# Mutating an antibody Fv against a DNA methyltransferase

The target is a DNA (cytosine-5-)-methyltransferase from Alphaproteobacteria: MSTDLARKLRRDATDAEMAMWRMLRASQLAGAKFRRQRPLGPYIVDFISFSHRLVIECDGGQHAGSSDDAKRDAWLACQGFRILRFWNHDILTNPEGILTTILAALGSP

The starting antibody Fv is: VH: QVQLQESGPGLVKPSETLSLTCTVSGFSDDDEFIHWVRQAPGKGLEWLGVINYDGFIMYNTPFTSRLTISVDTSKNQFSLKLSSVTAADTAVYYCARSDKEGMDHWGQGTLVTVSS VL: EIVLTQSPDFQSVTPKEKVTITCRASQSVSSFLHWYQQKPDQSPKLLIKHASTLLSGIPSRFSGSGSGTDFTLTINSLEAEDAATYYCQQAFPYPWTFGQGTKLEIK

Folding the sequences together gives this model.
């Protein structure tokens, strides 16, 4: 595997997280306050709105479907949170689609 | 170091509203959770509910109609109101902090007696 | 609601002995089970979080194990200061619940 590919994937993950934060910060989406990189029990979540019970995760796809991810998701759901996952590539190339999906989730119980 | 202190009247008449305040100091950030737990004399612990600064609130099922938990973020004060109390609500009331795991810091508790 | 049943309710124990307290959940709580110690006229104190993680400052004679529905708190060599009531508590689904308690006394 190329070291250049590994560096590109890390840059894209950072860029995707920053792009997501620019959409979420300052309560600009339907007044929902998000916090980033927050510990929640034994886990750290990328973005969370406590009032709307919504977790947003940026995913590079490298380890999707692991049993640890399933255990984490079950626990978050039992705490009353919904989880939206977006591929980093989709965040970077289709921010309008990402925003539409998030706004729909914020408007739905 | 996180510190919690409960305060409120020690005696409440039946059918009235029990009102307590938990004053918290030493928080390192805004995503900590405050729980209310009570213990009737000689009995076990009963979880009442939880709140955080961002508006996450959950109540124990039997209390959903009588219990209100709230926060005043400017004072770092959390409040509990329990309406329509009876002798069964006589207990020591605790507030406690967690980060969604165990409750690792507790107030000293305050006894509330419901009596005419 | 998840019911936690502790066993025994009460135990009188000689110092230096091994003490085992069990907690059984009516449904799986995964590993989201915590243990507390409460001495008379004191607030509860968290001993073990997430089934087996010992909190800082808690003596190493305390340990926890289990997952799913069956959990155990062990005091490997009981000391007089360990006389207290012990509670398990689950943090998996709301509402959070406690076991009924296990009281340990020194013979």
């Amino acid at each position: 595997m190329s070291t250049d590919l590994a560096r590109k994937l890390r840059r894209d993950a950072t860029d995707a997280e920053m792009a997501m934060w620019r959409m979420l910060r300052a309560s600009q989406l339907a007044g929902a306050k998000f916090r980033r990189q927050r510990p929640l029990g034994p886990y750290i979540v990328d973005f969370i709105s406590f009032s709307h019970r919504l977790v947003i995760e940026c995913d590079g796809g490298q380890h999707a479907g692991s049993s640890d991810d399933a255990k984490r998701d079950a626990w978050l759901a039992c705490q009353g949170f919904r989880i939206l996952r977006f591929w980093n590539h989709d965040i970077l190339t289709n921010p309008e689609g990402i925003l539409t999906t998030i706004l729909a989730a914020l408007g739905s119980p | 170091q996180v510190q919690l202190q409960e305060s409120g009247p020690g005696l409440v008449k039946p059918s009235e509203t029990l009102s307590l305040t938990c004053t918290v100091s030493g928080f390192s950030d805004d995503d900590e959770f405050i729980h209310w737990v009570r213990q009737a004399p000689g009995k076990g612990l009963e979880w009442l509910g939880v709140i955080n600064y961002d508006g996450f609130i959950m109540y124990n099922t039997p209390f959903t109609s009588r219990l209100t938990i709230s926060v005043d973020t400017s004072k770092n004060q959390f409040s509990l109101k329990l309406s329509s109390v009876t002798a069964a609500d006589t207990a020591v009331y605790y507030c406690a902090r967690s980060d969604k795991e165990g409750m690792d810091h507790w107030g000293q508790g305050t006894l509330v007696t419901v009596s005419s | 609601e998840i019911v936690l049943t502790q066993s025994p309710d009460f135990q009188s124990v000689t110092p230096k002995e091994k003490v085992t307290i069990t907690c059984r959940a009516s449904q799986s709580v995964s590993s989201f089970l915590h243990w507390y110690q409460q001495k008379p006229d004191q607030s509860p104190k968290l001993l073990i979080k997430h089934a087996s993680t010992l909190l800082s400052g808690i003596p190493s004679r305390f340990s926890g194990s289990g997952s799913g529905t069956d959990f155990t708190l062990t005091i490997n060599s009981l000391e007089a200061e360990d006389a207290a009531t012990y509670y398990c508590q689950q943090a998996f689904p709301y509402p959070w619940t406690f076991g009924q308690g296990t009281k340990l006394e020194i013979k």

The site spans strand residues R38, L40, Y43 and R53, loop residues including K33, R35, G41, P42, F50 and F81, and a helical face bearing K71, W75, C78 and Q79. Target residues have no prefix, while H: and L: mark the binder's heavy and light chains, each numbered sequentially. Every structure and binding verdict here comes from computation, not experiment.

## D to P at H:99 and F to V at L:32

Q: Do D to P at position H:99 and F to V at position L:32 give a better, worse or equivalent binder?

A: A far worse one, by prediction. H:D99 has a backbone-to-backbone hydrogen bond with G41, and L:F32 rests against P42, Y43 and W75. The candidate cannot be placed reliably. Proline may distort the loop and valine may lack reach, but their effects are not separable.

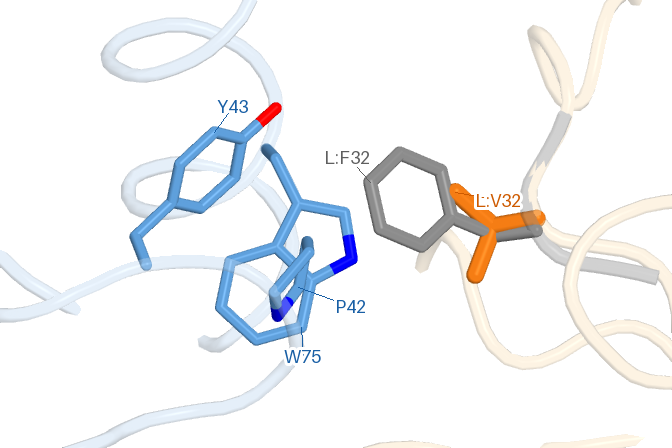
F to V at L:32, with the old side chain gray, the new one orange, and target P42, Y43 and W75 blue. Here and below, any dashes link polar atoms that lie close in one sampled model; the description keeps to bonds found in a majority of the models.

## D to F at H:54

Q: Relative to the best design so far, does D to F at position H:54 make binding tighter or looser?

A: Looser, as modelled. H:D54 forms salt bridges with K33 and R35 and touches F50. The candidate's placement is uncertain, but an uncharged ring cannot keep those bridges, which probably explains the loss.

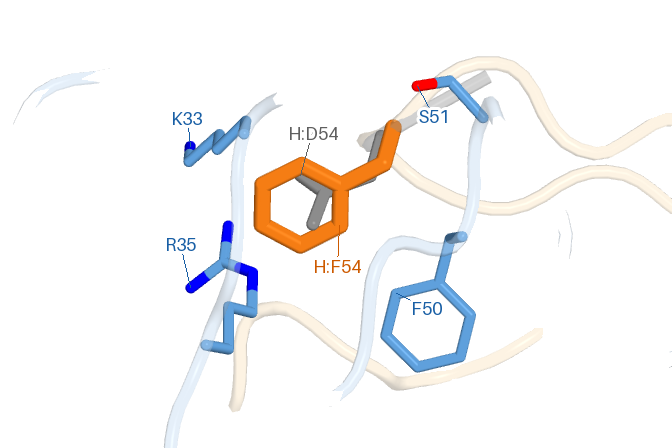
D to F at H:54, overlaid on the earlier pose beside target K33, R35 and F50.

## F to T at L:92 and P to I at L:93

Q: What do F to T at position L:92 and P to I at position L:93 do to binding?

A: They greatly impair predicted binding. L:F92 covers W75 and C78 and makes a backbone hydrogen bond to Q79, while L:P93 grazes C78. No dependable complex emerges. Threonine offers less nonpolar surface, and removing proline may loosen the loop.

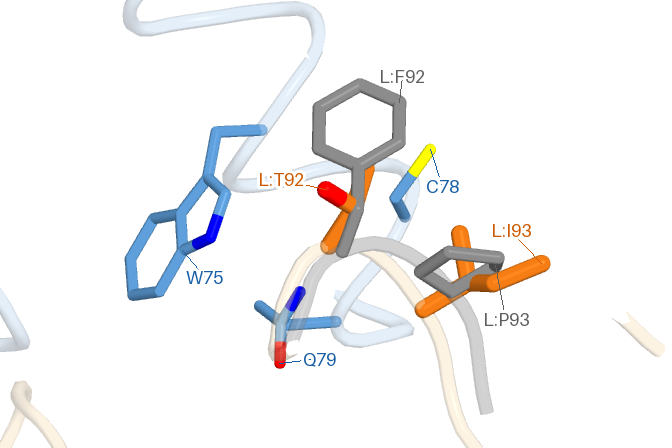
F to T at L:92 and P to I at L:93, overlaid on the earlier pose beside target W75, C78 and Q79.

## A to S at L:91

Q: Does A to S at position L:91 improve recognition of the target?

A: Yes, predicted recognition improves, and the mutation is carried forward. Serine keeps alanine's backbone hydrogen bonds to W75 and Q79, while L:P93 settles against C78. The hydroxyl gains no evident target partner, so the benefit may come through loop shape.

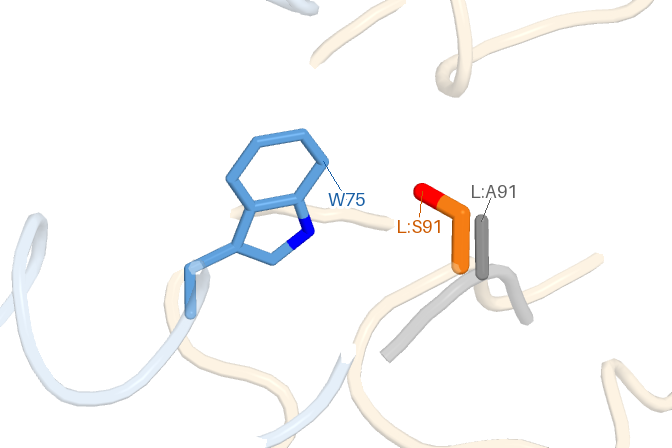
A to S at L:91, near target W75.

## F to L at H:33 and P to L at L:93

Q: What is the binding consequence of F to L at position H:33 with P to L at position L:93?

A: Sharply reduced predicted binding. Beforehand, H:F33 lies against L40 and F50, and L:P93 against C78. The new contacts are too uncertain to describe. Losing the aromatic ring, the proline's rigidity or both could be responsible.

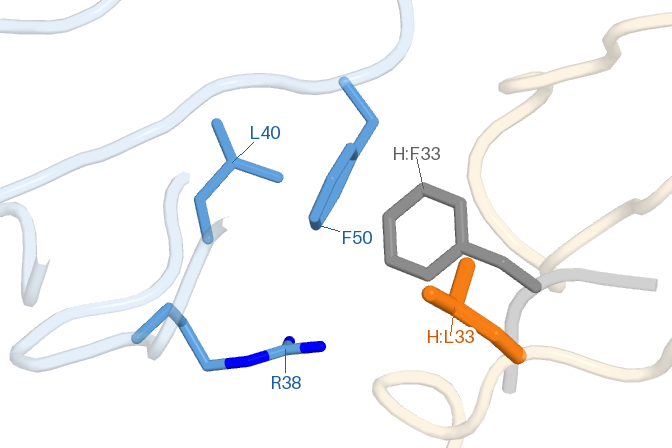
F to L at H:33, near target R38, L40 and F50.

## S to F at L:30

Q: Is the candidate with S to F at position L:30 better, worse or equivalent?

A: About equivalent in the prediction, so serine stays. The ring leans on K71, which serine only brushes, and H:F56 gains contact with R53. Covering flexible, charged side chains may be worth little here.

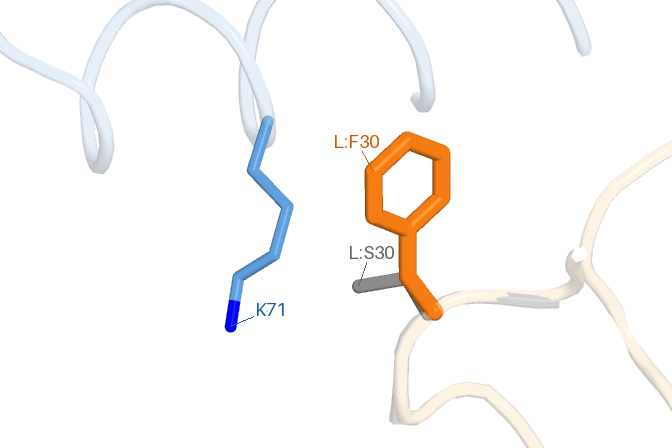
S to F at L:30, near target K71.

## K to W at H:100 and Y to F at L:94

Q: Against the best design so far, is binding tighter or looser with K to W at position H:100 and Y to F at position L:94?

A: Tighter, as computed, and both are kept. H:W100 retains lysine's contacts with L40, W75 and Q79 and reaches F81, plausibly suiting this largely nonpolar patch better than a charge does. L:F94 still touches Q79 but lacks tyrosine's hydrogen bond to it. Among other shifts, H:D31 gains a salt bridge with R35, while H:F33 leaves L40 and L:P93 eases off C78. Neither mutation can be credited alone.

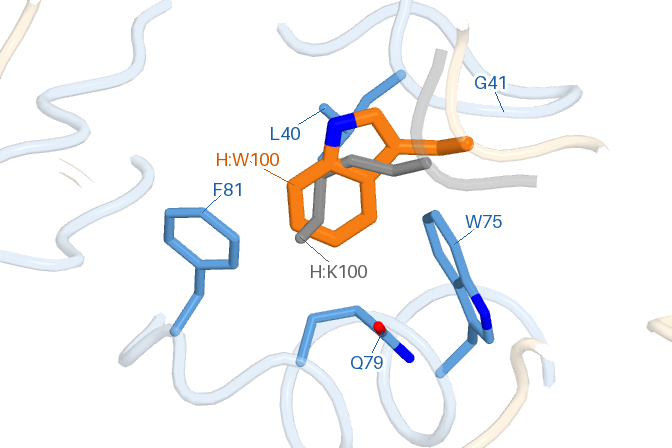
K to W at H:100, near target L40, W75, Q79 and F81.

## F to D at H:56

Q: What does F to D at position H:56 do to binding?

A: It severely impairs predicted binding. H:F56 nestles among F50, R53 and F81, and without it no convincing arrangement is found. Aspartate could in principle pair with R53, but it probably fits poorly beside the target's aromatic rings.

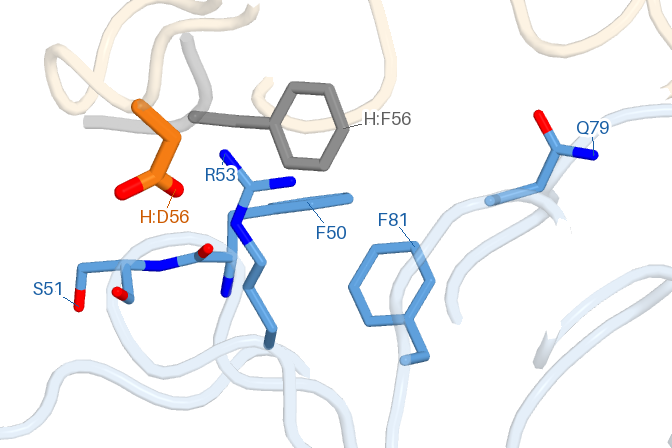
F to D at H:56, overlaid on the earlier pose beside target F50, R53 and F81.

## N to W at H:52 and P to R at L:93

Q: Do N to W at position H:52 and P to R at position L:93 improve recognition?

A: No, modelled recognition is far worse. H:W52 presses against F50, which asparagine only skims, and H:W100 also reaches it. However, H:F56 loses F50 and H:D54 loses its salt bridge with K33, suggesting that the bulky ring crowds its neighbours. L:R93 stays at the fringe of C78 and Q79, as proline does, but may share the blame.

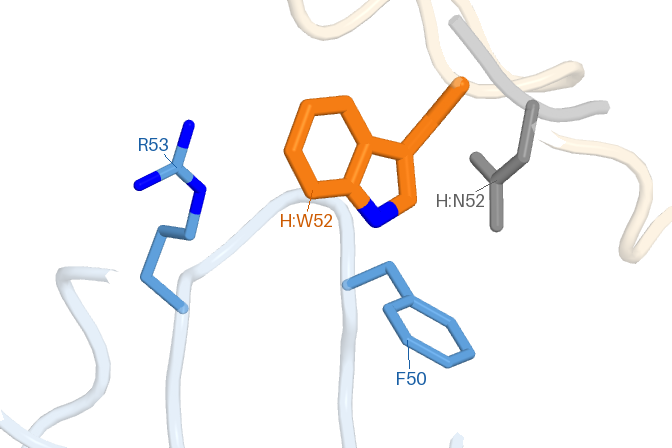
N to W at H:52, near target F50 and R53.

## N to P at H:52 and S to G at L:91

Q: What follows for binding from N to P at position H:52 and S to G at position L:91?

A: Much weaker predicted binding, with no trustworthy placement. H:N52 has only slight contact with F50, and L:S91 makes a backbone hydrogen bond to W75. Proline restricts a backbone and glycine frees it, so either could disturb a binding loop.

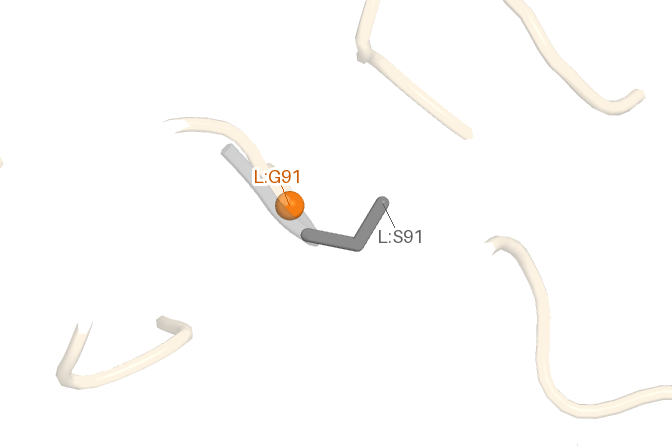
S to G at L:91, with no target residue close enough to draw.

## W to Y at L:96

Q: Does W to Y at position L:96 yield a better, worse or equivalent binder?

A: A roughly equivalent one, by prediction, and tryptophan remains. Tyrosine turns a glancing contact with Q79 into a hydrogen bond. That bond may merely replace one to water.

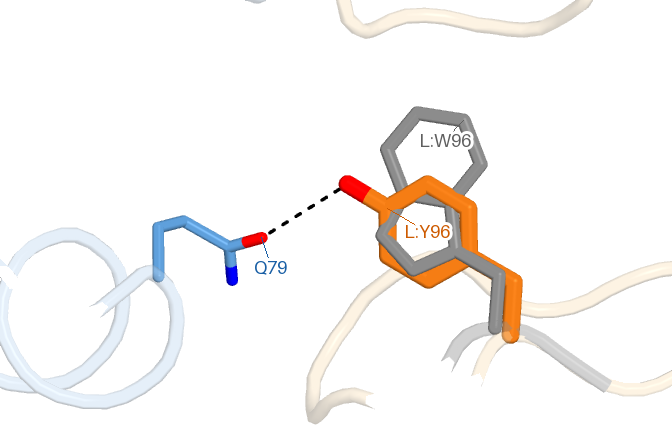
W to Y at L:96, near target Q79.

## F to Y at H:33

Q: Compared with the best design so far, does F to Y at position H:33 tighten or loosen binding?

A: Neither: predicted affinity is about the same, and the mutation is dropped. Tyrosine keeps F50, regains L40 and hydrogen-bonds to R38. Other hydrogen bonds shift, and H:D31 loses its salt bridge with R35, so gains and losses may cancel.

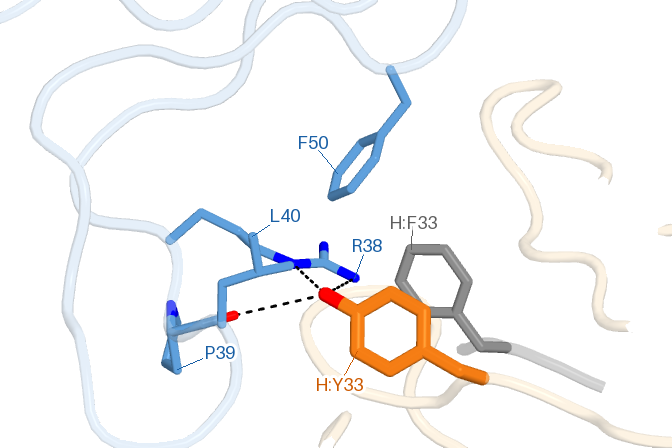
F to Y at H:33, near target R38, L40 and F50.

## M to E at H:58 and W to L at H:100

Q: How do M to E at position H:58 and W to L at position H:100 affect binding?

A: They enhance predicted binding, and both are carried forward. Methionine hardly reaches R53, whereas H:E58 lies against it and forms a salt bridge. H:L100 gives up F81 but holds L40, W75 and Q79. Elsewhere, H:F33 regains L40, L:S31 hydrogen-bonds to K71, and H:E101 loses P42. The new charge pair is a plausible cause, though it is not tested alone.

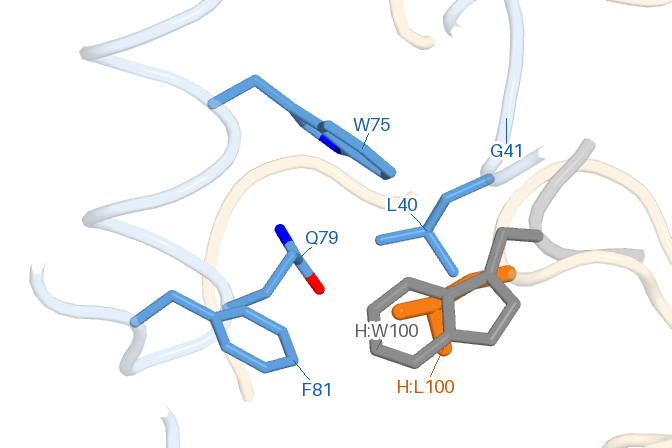
W to L at H:100, near target L40, W75, Q79 and F81.

## E to F at H:32

Q: Does E to F at position H:32 confer improved recognition?

A: No, computed recognition is essentially unaffected, and glutamate stays. It has no lasting target contact, and phenylalanine only grazes R38, so this position seems peripheral.

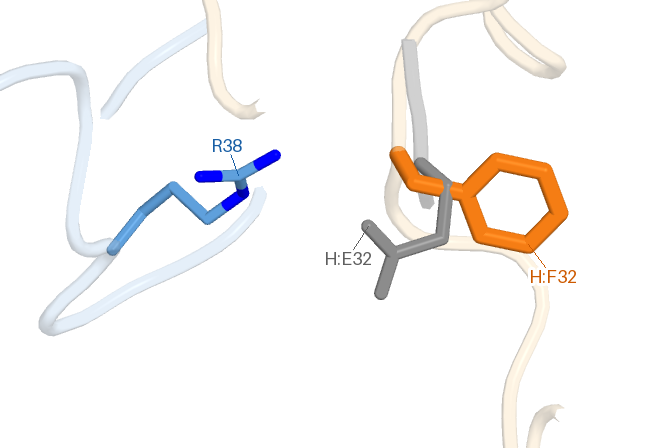
E to F at H:32, near target R38.

## D to K at H:54 and W to A at L:96

Q: What is the binding consequence of D to K at position H:54 with W to A at position L:96?

A: Greatly reduced predicted binding, with no reliable complex. Lysine would put a positive charge beside K33 and R35, aspartate's salt-bridge partners. L:W96 scarcely meets Q79, but removing its bulk could also unsettle the binder's loops.

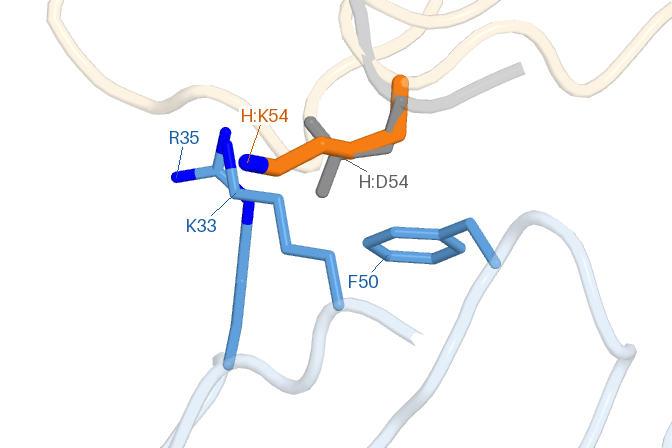
D to K at H:54, overlaid on the earlier pose beside target K33, R35 and F50.

## F to Q at H:56

Q: Is the candidate with F to Q at position H:56 better, worse or equivalent?

A: Far worse in predicted binding. The ring that meets F50, R53 and F81 is gone, and the candidate's position is unresolved. Since neutral glutamine fares badly as aspartate does, lost nonpolar packing is a likelier explanation than charge alone.

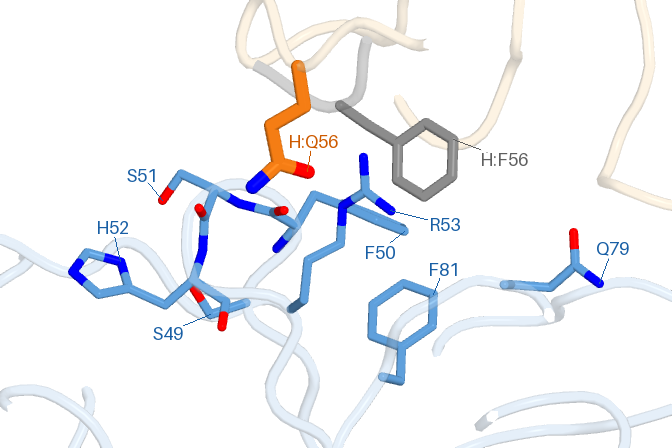
F to Q at H:56, overlaid on the earlier pose beside target F50, R53 and F81.

## E to Q at H:101

Q: Relative to the best design so far, is binding tighter or looser with E to Q at position H:101?

A: Neither: modelled affinity is similar, so glutamate is retained. Contact moves from G41 to P42 and W75, while L:F32 loses P42. Glutamate has no salt bridge to the target, which may explain why its charge is dispensable.

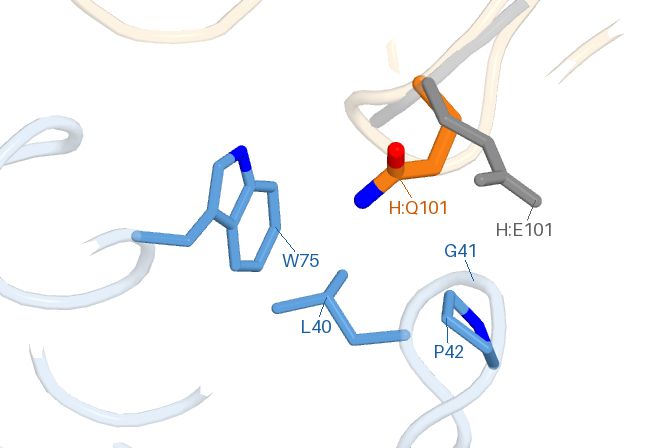
E to Q at H:101, near target G41, P42 and W75.

## I to Q at H:57 and F to L at L:32

Q: What do I to Q at position H:57 and F to L at position L:32 do to binding?

A: They strongly impair predicted binding. H:Q57 preserves the backbone hydrogen bond to R53. L:L32 touches G41 and P42 but loses the ring's contacts with Y43 and W75. H:L100 also loses W75, and L:S31 its bond to K71. This points toward the missing ring, although a cost at H:57 cannot be excluded.

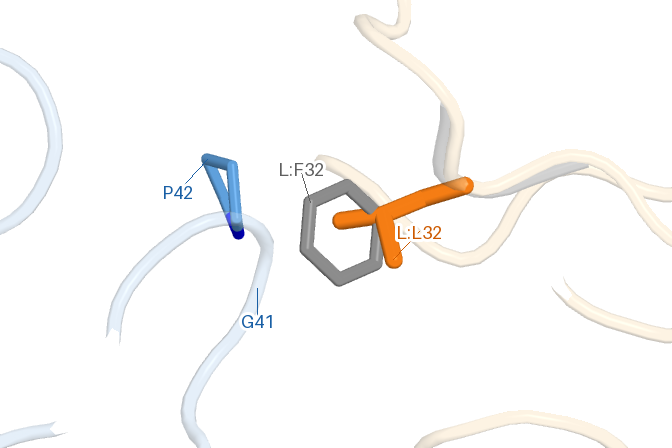
F to L at L:32, with the old binder overlaid on the new pose beside target G41 and P42.

## The final design

The best design overall is: VH: QVQLQESGPGLVKPSETLSLTCTVSGFSDDDEFIHWVRQAPGKGLEWLGVINYDGFIEYNTPFTSRLTISVDTSKNQFSLKLSSVTAADTAVYYCARSDLEGMDHWGQGTLVTVSS VL: EIVLTQSPDFQSVTPKEKVTITCRASQSVSSFLHWYQQKPDQSPKLLIKHASTLLSGIPSRFSGSGSGTDFTLTINSLEAEDAATYYCQQSFPFPWTFGQGTKLEIK

It carries M to E at position H:58, K to L at position H:100 (by way of W), A to S at position L:91 and Y to F at position L:94. Its interface is modelled with confidence, and it is predicted to bind far better than the start.

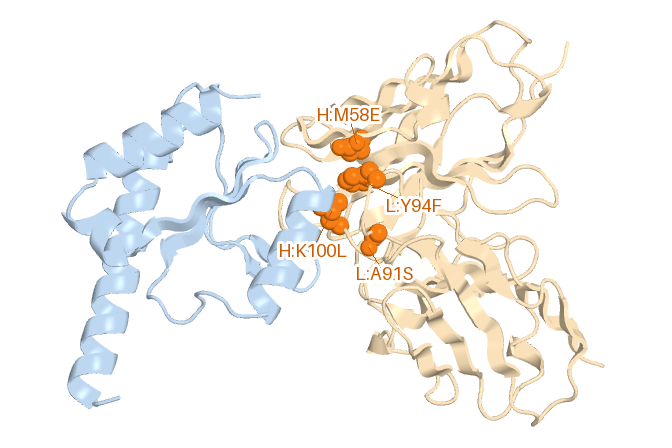
The final complex, with the target pale blue, the binder pale orange, and side chains that differ from the start as orange spheres.

## What this target wants from a binder

The predictions favor acidic side chains facing the target's basic residues: H:D30 and H:D31 at R35 and R38, H:D54 at K33 and R35, and H:E58 at R53.

They also favor aromatic rings on its nonpolar patches. The clearest case is H:F56 against F50 and F81. Contacts and paired mutations suggest the same for H:33 (F or Y) at L40 and F50, L:F32 at P42, Y43 and W75, and L:F92 at A74, W75 and C78. The better candidates place leucine or tryptophan at H:100, against L40 and W75, and serine is preferred to alanine at L:91. Backbone hydrogen bonds involving H:57, H:99, L:91 and L:92 accompany this packing.

The predictions argue against aspartate or glutamine at H:56 and against losing the acid at H:54. Less certainly, because the mutations come in pairs, they disfavor shrinking the rings at H:33, L:32 and L:92, adding bulk at H:52, replacing L:P93, and putting proline or glycine into the contact loops. Extra contacts at L:30, H:32 or L:96 bring no clear predicted gain.